# Fitting an antibody to an acidic and aromatic site on a GNAT acetyltransferase

The site on this GNAT family acetyltransferase from Lachnobacterium bovis posed a mixed chemical problem. Its strands and loops carried several acidic side chains and a lysine alongside aromatic and aliphatic ones. Covering nonpolar surface is generally favorable, but taking water away from a charge is costly unless a partner compensates.

Target sequence: MLSYDDALNLNYYKKTTFTGWMQNMRFKIAKETNENDEDVFHAWIWQGPYIFALAPKDSFLEHFEPFNEDGRRATVDWINTEFEKNPLFYDKKICR

Starting antibody Fv: VH: QVQLQESGGGLVNLGGSMTLSCVASGFGTLYRSMSWVRQTPEKTLELVAAIDRDDGKTYYPDTLKGRVTISRDNAKKTLYLQMSSLNFEDTALYYCARTHLEYNGIQYWGQGTTVTVSS VL: DIELTQSPPSLPVSLGDQVSISCRSSQSLANGFGVNFLHWYLQKPGQSPKLVIYKASNRASGVPDRFSGSGSGTDFTLKISRVAAEDLGLYFCSQSFSDLPTFGSGTKLEIK

This is the structural model for those sequences.
């Protein structure tokens, strides 16, 4: 489970992105500016082992939230929810 | 509001070349790709070319590869389509198009510019 | 290329009718998460196309709830529950699953 404390504070997203993983799930969180000139969180999740730059374009699930503290927490909540929902994210080396 | 305005269409001879332009105006830059989509006289829609916002990769239908080129000038907020070796099947209304990042579909279409190929 | 087969090509209606338009893809448009990259557009006479439904079943902003989309994989349907005059025009399905988007051949919704 990704905690709220594991994700970067809002100020860091002004200069950098946050990437990570949970078992076979990969994720990226970045600040972007939408068509209304409003800042948003843009989050991606995909199945490993690919890093973001090498992942197939059609292999992402994406999510958007307002760029504020509530949106940061909602983004973390979304990543955790999708991890729990999707068996493709569980470590494939685990025997039954 | 995002607005797209095409220009550069008109009458062109068989085998000729032409360049279309699309100027974007309005606020916001969040999109996935921009493209040229044409509508034939039979009202069929066809992708002509696409360009990805982030990595600048370009995509073309196999039937058009080698004679069309999409490019952009970010400082001028302008998208270009260069076409060569024009034939009668290129006669169409050419739209500049911009995808919505979240929806992944095209949300912004210009009014179009007409290209007519004649002998 | 991914081919989209759209039917019917013409759909004469009376206002208030319920109608359905079909779009079939030559291959699945679902990614590994079950997201279907199939969209529906309406082109009114003399206008540019407008997005109506995105990702198979989601209404674009400002689209009335009489529009609904359904389907997954290769088979998709657009339904209009009470056709209004402003719904008349040419409907296209389109896919953004591949790097090369393609369009269906269109369905003309017109008054009988």
């Amino acid at each position: 489970m990704l905690s709220y404390d594991d994700a970067l504070n809002l100020n860091y997203y002004k200069k950098t992105t946050f990437t990570g993983w949970m078992q076979n799930m990969r994720f990226k969180i970045a600040k972007e500016t939408n068509e209304n000139d409003e800042d948003v969180f843009h989050a991606w999740i995909w199945q490993g082992p690919y890093i973001f730059a090498l992942a197939p374009k059609d292999s992402f699930l994406e999510h958007f939230e307002p760029f504020n503290e509530d949106g940061r927490r909602a983004t973390v909540d979304w990543i955790n929810t999708e991890f729990e929902k999707n068996p493709l994210f569980y470590d494939k080396k685990i025997c039954r | 509001q995002v607005q797209l305005q095409e220009s550069g269409g008109g009458l062109v001879n068989l085998g000729g070349s032409m360049t279309l332009s699309c100027v974007a105006s309005g606020f916001g830059t969040l999109y996935r790709s921009m493209s040229w989509v044409r509508q034939t006289p039979e009202k069929t829609l066809e992708l002509v070319a696409a360009i990805d916002r982030d990595d600048g990769k370009t995509y073309y239908p196999d039937t058009l590869k080698g004679r069309v080129t999409i490019s952009r000038d970010n400082a001028k907020k302008t998208l270009y389509l260069q076409m060569s070796s024009l034939n009668f099947e290129d006669t169409a209304l050419y739209y500049c198009a911009r995808t919505h990042l979240e929806y992944n579909g095209i949300q912004y279409w210009g009014q179009g510019t007409t290209v007519t190929v004649s002998s | 290329d991914i081919e989209l087969t759209q039917s019917p090509p013409s759909l004469p209606v009376s206002l208030g009718d319920q109608v359905s338009i079909s779009c079939r893809s030559s291959q699945s448009l679902a990614n590994g998460f079950g997201v279907n990259f199939l969209h529906w557009y309406l082109q009114k006479p003399g206008q540019s196309p407008k997005l109506v439904i995105y990702k198979a079943s989601n209404r674009a902003s400002g689209v009335p709830d009489r529009f609904s989309g359904s389907g997954s994989g290769t088979d998709f349907t657009l339904k209009i529950s009470r056709v209004a005059a402003e719904d008349l025009g040419l409907y296209f399905c389109s896919q953004s699953f591949s790097d090369l988007p393609t369009f269906g051949s269109g369905t003309k919704l017109e008054i009988k």

Binder residues carry H: for the heavy chain or L: for the light chain, and target residues have no prefix. Numbering is sequential along each chain and follows no antibody scheme. All structures and binding outcomes here were predicted, and none was checked by experiment.

In the starting model, H:R32 and H:R53 formed salt bridges with E62 and E32 respectively, and H:L101 rested against H42 and F64. L:F33 lay among I45, W46, F60, L61 and F89. A script chose the replacements, making each candidate from the running best.

## Candidate 1: H:T29R and H:L30F

Two replacements in CDR-H1, H:T29R and H:L30F, gave a poorer predicted binder than the start. H:T29 had grazed T33, N34 and E35, while H:L30 had packed against E32, T33 and N34. The candidate could not be placed reliably, so its contacts were unknown. Enlarging two neighbors may have crowded the loop, but neither could be blamed individually.

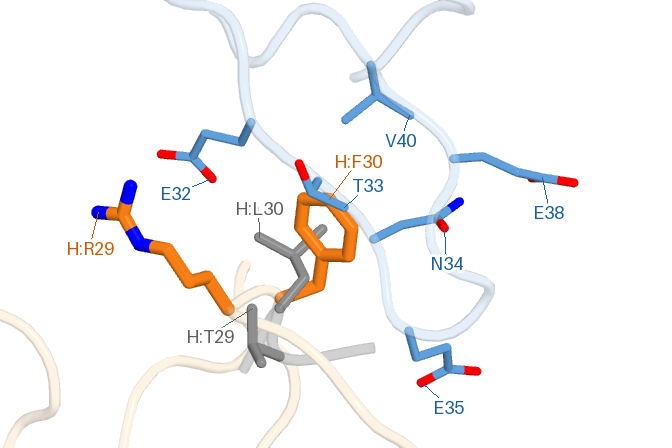
H:T29R and H:L30F laid onto the earlier pose near E32, T33, N34 and E35, with old side chains gray, new ones orange and target residues blue. The close-ups each come from a single predicted structure, whose polar contacts are dashed; the text goes by what most predictions agree on, which may be fewer bonds.

## Candidate 2: L:V35T and L:D99R

With L:V35T in CDR-L1 and L:D99R in CDR-L3, predicted binding was weaker. L:V35 had only brushed L61, and L:D99 had lacked a consistent target partner. No dependable pose emerged, and those sparse contacts did not explain the loss. The starting design remained the running best.

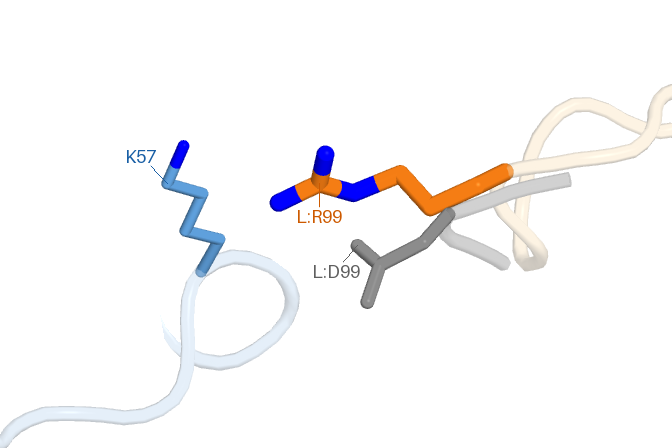
L:D99R, shown with target residue K57.

## Candidate 3: H:Q107E and L:N31K

The pair H:Q107E and L:N31K was predicted to weaken binding and was discarded. H:Q107 in CDR-H3 had lightly touched E35, and L:N31 in CDR-L1 had hydrogen-bonded to the F60 backbone. The new pose was uncertain. Glutamate may have repelled E35, or the long lysine may have missed a backbone bond suited to a short amide.

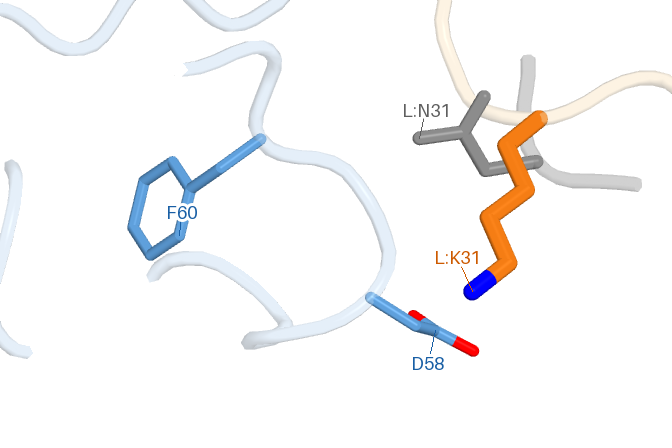
L:N31K, shown with target residues D58 and F60.

## Candidate 4: H:Y108W and L:F97L

The modelled interaction got stronger with H:Y108W and L:F97L. In CDR-H3, tyrosine's hydrogen bond to E35 gave way to tryptophan packing against the same residue. In CDR-L3, leucine only skimmed D58, where phenylalanine had packed. The broad indole may have covered the methylene groups of E35 well, although the two effects were not separated. Both replacements entered the running best.

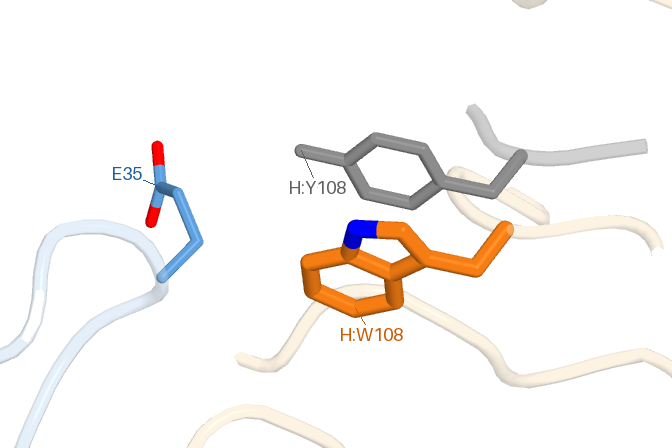
H:Y108W, shown with target residue E35.

## Candidate 5: L:G32P

L:G32P in CDR-L1 left predicted binding about the same. Glycine had made marginal contact with D58, whereas proline sat against S59. Nearby, L:F33 gained packing with I45, and L:L97 with D58. Extra contacts did not by themselves amount to an improvement, and the replacement was not carried forward.

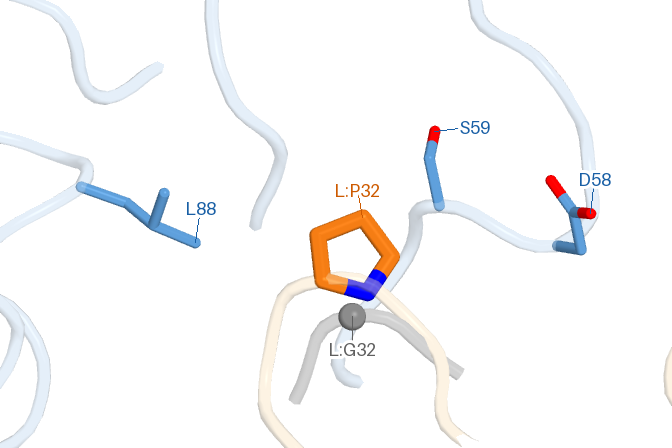
L:G32P, shown with target residues D58, S59 and L88.

## Candidate 6: L:F33T

L:F33T produced a far poorer predicted binder. In the running best, this CDR-L1 phenylalanine had nestled against F60, L61 and F89, but with threonine the complex had no trustworthy pose. A short, partly polar side chain probably could not fill the space against that hydrophobic patch. Phenylalanine stayed.

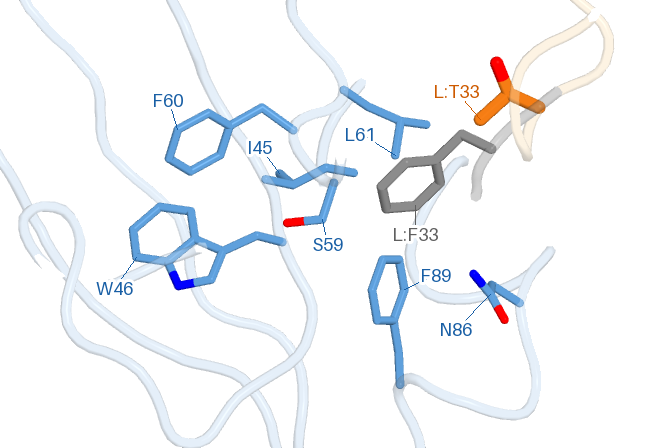
L:F33T, with target residues including I45, W46, F60, L61 and F89.

## Candidate 7: H:L30P and H:H100S

Combining H:L30P with H:H100S made little difference to predicted binding. Proline kept leucine's packing with T33 and N34 but lost its backbone hydrogen bond with T33. In CDR-H3, serine hydrogen-bonded to E35 as histidine had. H:T29 gained packing with E35, and L:F33 with I45, but the negative H:E102 came close to the negative E35. Gains and costs may have cancelled, and neither replacement was kept.

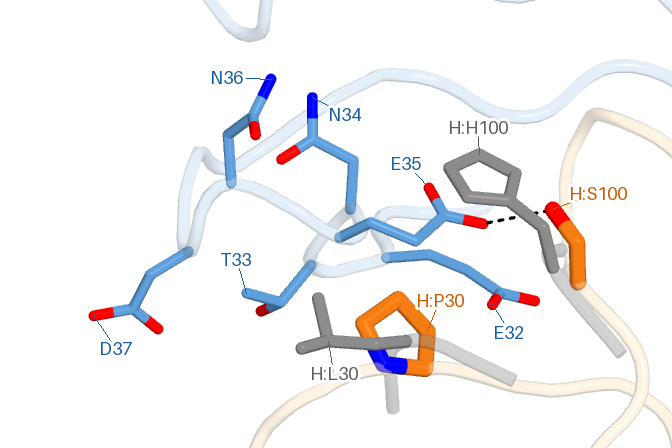
H:L30P and H:H100S, shown with the target stretch from E32 to D37.

## Candidate 8: H:R32N

Predicted binding was much weaker after H:R32N. The CDR-H1 arginine had formed a salt bridge with E62, and the asparagine candidate found no convincing placement. Asparagine is both shorter and neutral, so lost reach, lost charge or both could have been responsible. The running best was unchanged.

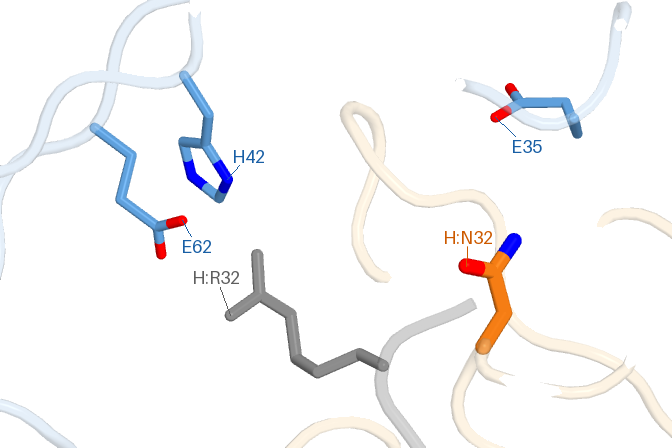
H:R32N, shown with target residues E35, H42 and E62.

## Candidate 9: H:R32K

H:R32K was predicted to weaken binding, so arginine stayed. Lysine preserved the positive charge, yet it lost the bridge to E62 and made no lasting target contact. Charge alone therefore seemed insufficient. Arginine reaches slightly farther, and its flat guanidinium group can donate paired hydrogen bonds to a carboxylate.

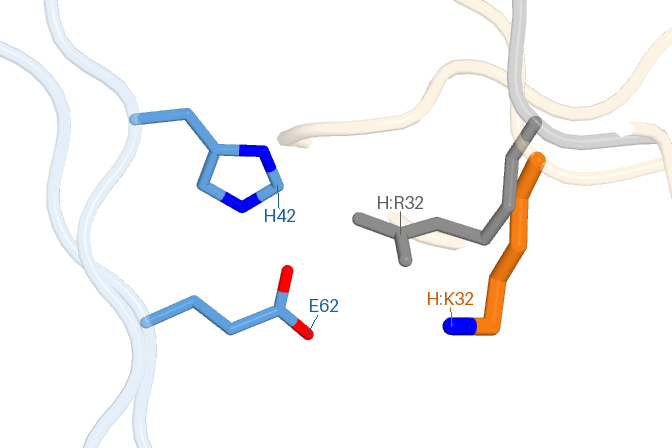
H:R32K, shown with target residues H42 and E62.

## Candidate 10: H:T29L and H:R53E

With H:T29L and H:R53E, the modelled interaction got far weaker, and both were dropped. In the running best, H:T29 had hydrogen-bonded to E32 and the T33 backbone, while H:R53 in CDR-H2 had formed a salt bridge with E32. The candidate's pose was unresolved. Leucine removed a hydroxyl and glutamate reversed a charge that had complemented E32, so either could plausibly have done harm.

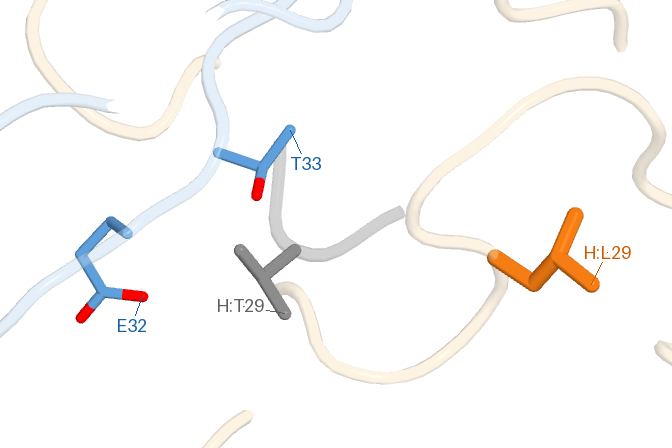
H:T29L laid onto the earlier pose, with target residues E32 and T33.

## Candidate 11: H:D52M and H:L101M

The candidate carrying H:D52M and H:L101M was a poorer predicted binder. In CDR-H2, the salt bridge from H:D52 to K57 dwindled to a glancing touch. In CDR-H3, H:L101 had packed against E32, H42 and F64, whereas methionine lay against N34 and F64 and made a backbone hydrogen bond to E35.

The pose also shifted. H:R32 exchanged its E62 bridge for a hydrogen bond to the T33 backbone, H:D55 lost its bridge to K57, and H:L30 left N34. The cost may thus have been spread across the interface. Neither replacement was retained.

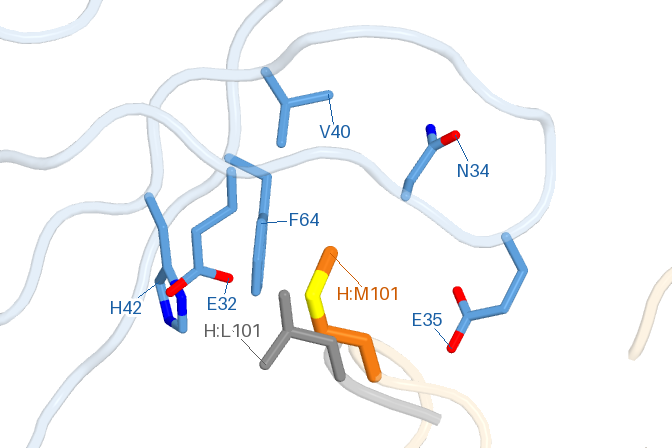
H:L101M, with target residues including E32, N34, E35, H42 and F64.

## Candidate 12: H:L30F and L:G32P

Together, H:L30F and L:G32P made a far better predicted binder, which became the running best. H:L30 had packed against T33 and N34 and shared a backbone hydrogen bond with T33, yet phenylalanine held no consistent contact. Proline again met S59, while L:F33 gained packing with I45 and W46, and L:L97 with D58.

L:G32P alone had changed little on the same background, so H:L30F apparently mattered in its company, although the contacts did not show how. H:L30F had also been part of the weaker-predicted candidate 1, which suggested that its surroundings counted.

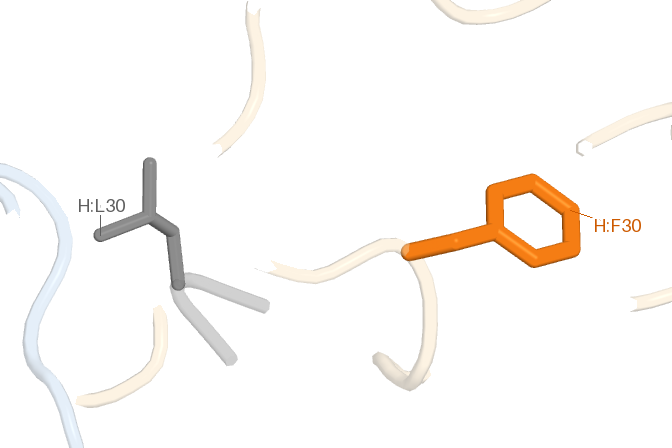
H:L30F with the old binder laid onto the new pose and no target residue near enough to draw.

## Candidate 13: H:R32Y

H:R32Y was predicted to weaken binding greatly and was set aside. In the new running best, arginine had hydrogen-bonded to the T33 backbone and formed a salt bridge with E35. Tyrosine merely brushed T33, N34 and E35. Its rigid, neutral ring apparently could not stand in for a flexible cation.

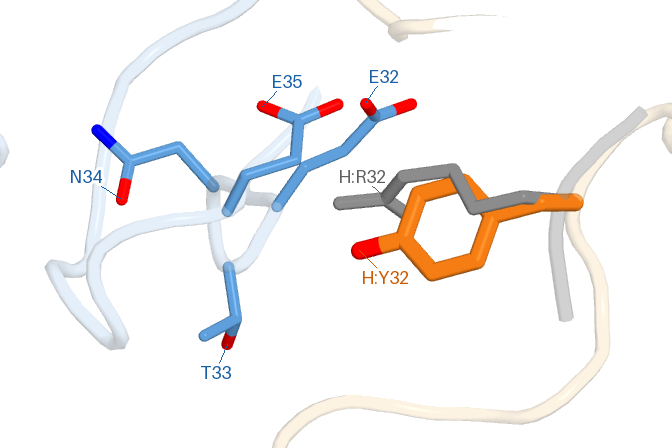
H:R32Y, shown with target residues E32, T33, N34 and E35.

## Candidate 14: H:R32H

The modelled interaction got much weaker with H:R32H. Histidine made only faint contact with E35, in place of arginine's bonds to E35 and T33, and the bridge from H:D55 to K57 also disappeared. Histidine is shorter and mostly uncharged at neutral pH. Arginine stayed, and every alternative tried here pointed to a need for its combined reach, charge and hydrogen-bonding geometry.

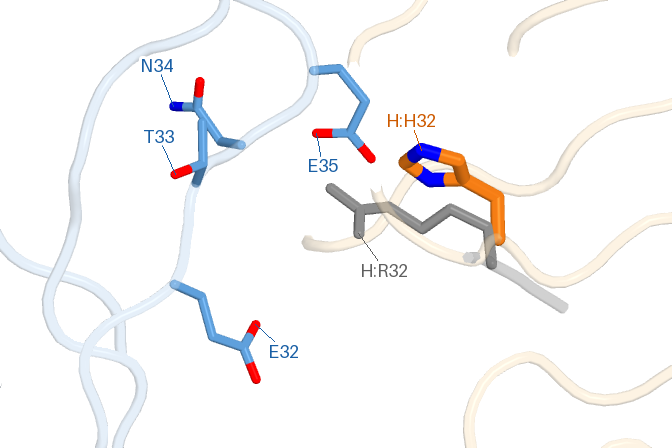
H:R32H, shown with target residues E32, T33, N34 and E35.

## Candidate 15: H:D55S and H:E102K

Predicted binding was weaker with H:D55S and H:E102K, and the running best stood. Serine in CDR-H2 lost aspartate's salt bridge with K57 and found no regular partner. Lysine in CDR-H3 packed against F64 as glutamate had. The missing bridge was the more obvious explanation, though neither replacement was tested alone.

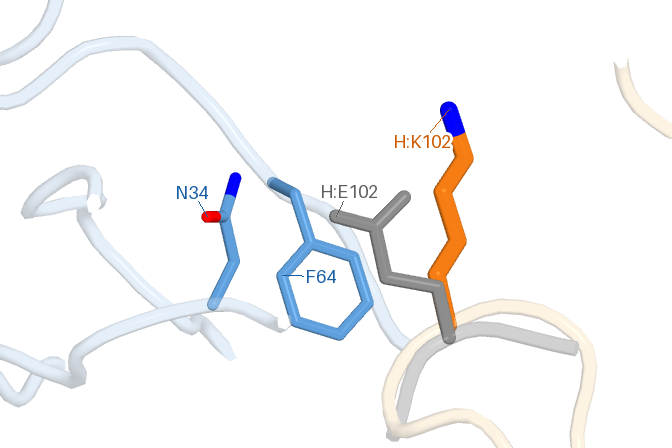
H:E102K, shown with target residues N34 and F64.

## Candidate 16: H:E102T and L:L97K

H:E102T with L:L97K yielded a roughly equivalent predicted binder, which was not adopted. Threonine preserved the packing with F64, and lysine kept leucine's packing with D58 while adding a salt bridge to it. However, H:H100 no longer packed against E35, and both L:P32 and L:F33 lost their packing with S59. Those losses may have offset the new ion pair.

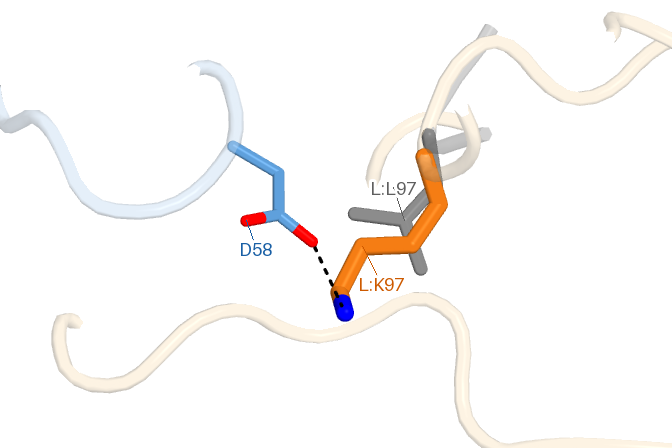
L:L97K, shown with target residue D58.

## Candidate 17: H:E102R

On its own, H:E102R was predicted to strengthen binding, and it joined the running best. Arginine packed against F64 as glutamate had, and H:F30 gained contact with V40. Every side chain tried at H:102 had reached F64, so that contact did not explain the gain, and no new salt bridge appeared. A positive charge may have better suited the acidic surface. If so, any similar benefit from lysine in candidate 15 was outweighed by H:D55S.

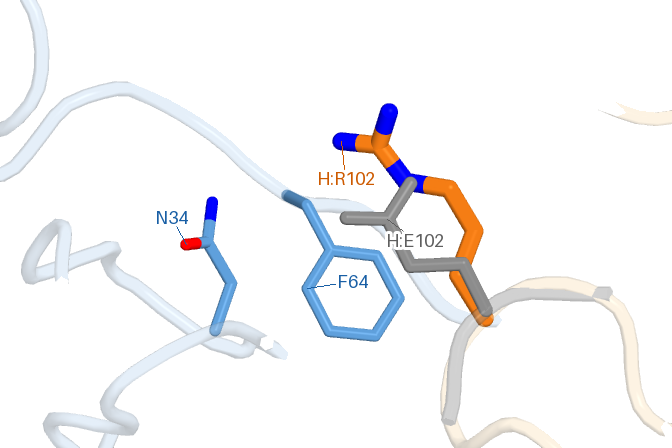
H:E102R, shown with target residues N34 and F64.

## The resulting design

Candidate 17 was the overall best and a far better predicted binder than the start. It carried H:L30F, H:E102R, H:Y108W, L:G32P and L:F97L.

Its sequence: VH: QVQLQESGGGLVNLGGSMTLSCVASGFGTFYRSMSWVRQTPEKTLELVAAIDRDDGKTYYPDTLKGRVTISRDNAKKTLYLQMSSLNFEDTALYYCARTHLRYNGIQWWGQGTTVTVSS VL: DIELTQSPPSLPVSLGDQVSISCRSSQSLANPFGVNFLHWYLQKPGQSPKLVIYKASNRASGVPDRFSGSGSGTDFTLKISRVAAEDLGLYFCSQSLSDLPTFGSGTKLEIK

The interface was modelled with confidence. H:F30 now lay against E32, T33, N34, V40 and F64, and H:R32 was again paired with E62.

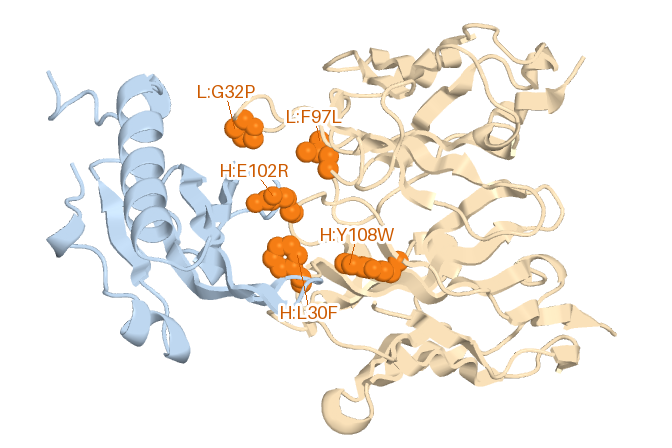
The whole final complex, with the target pale blue, the binder pale orange and side chains that differ from the start as orange spheres.

## What this target wanted from a binder

The predictions favored matched charges on the heavy chain. The clearest case was arginine at H:32, which paired with E62 or E35 depending on the model. Arginine at H:53 facing E32 and aspartates at H:52 and H:55 near K57 also appeared useful, although that evidence came from paired replacements. At H:102, arginine was preferred to glutamate.

For packing, the predictions favored a large hydrophobic ring at L:33 against I45, W46, F60, L61 and F89, and phenylalanine at H:30 combined with proline at L:32. Tryptophan at H:108 over E35 did well alongside leucine at L:97 near D58. Leucine at H:101 covered H42 and F64, while hydrogen bonds ran from asparagine at L:31 to the D58 and F60 backbone and from histidine at H:100 to E35.

The predictions argued most directly against giving up H:R32, even for lysine, and against a small polar residue at L:33. More tentatively, they disfavored adding acidic side chains beside E32 or E35 and removing the partners of K57.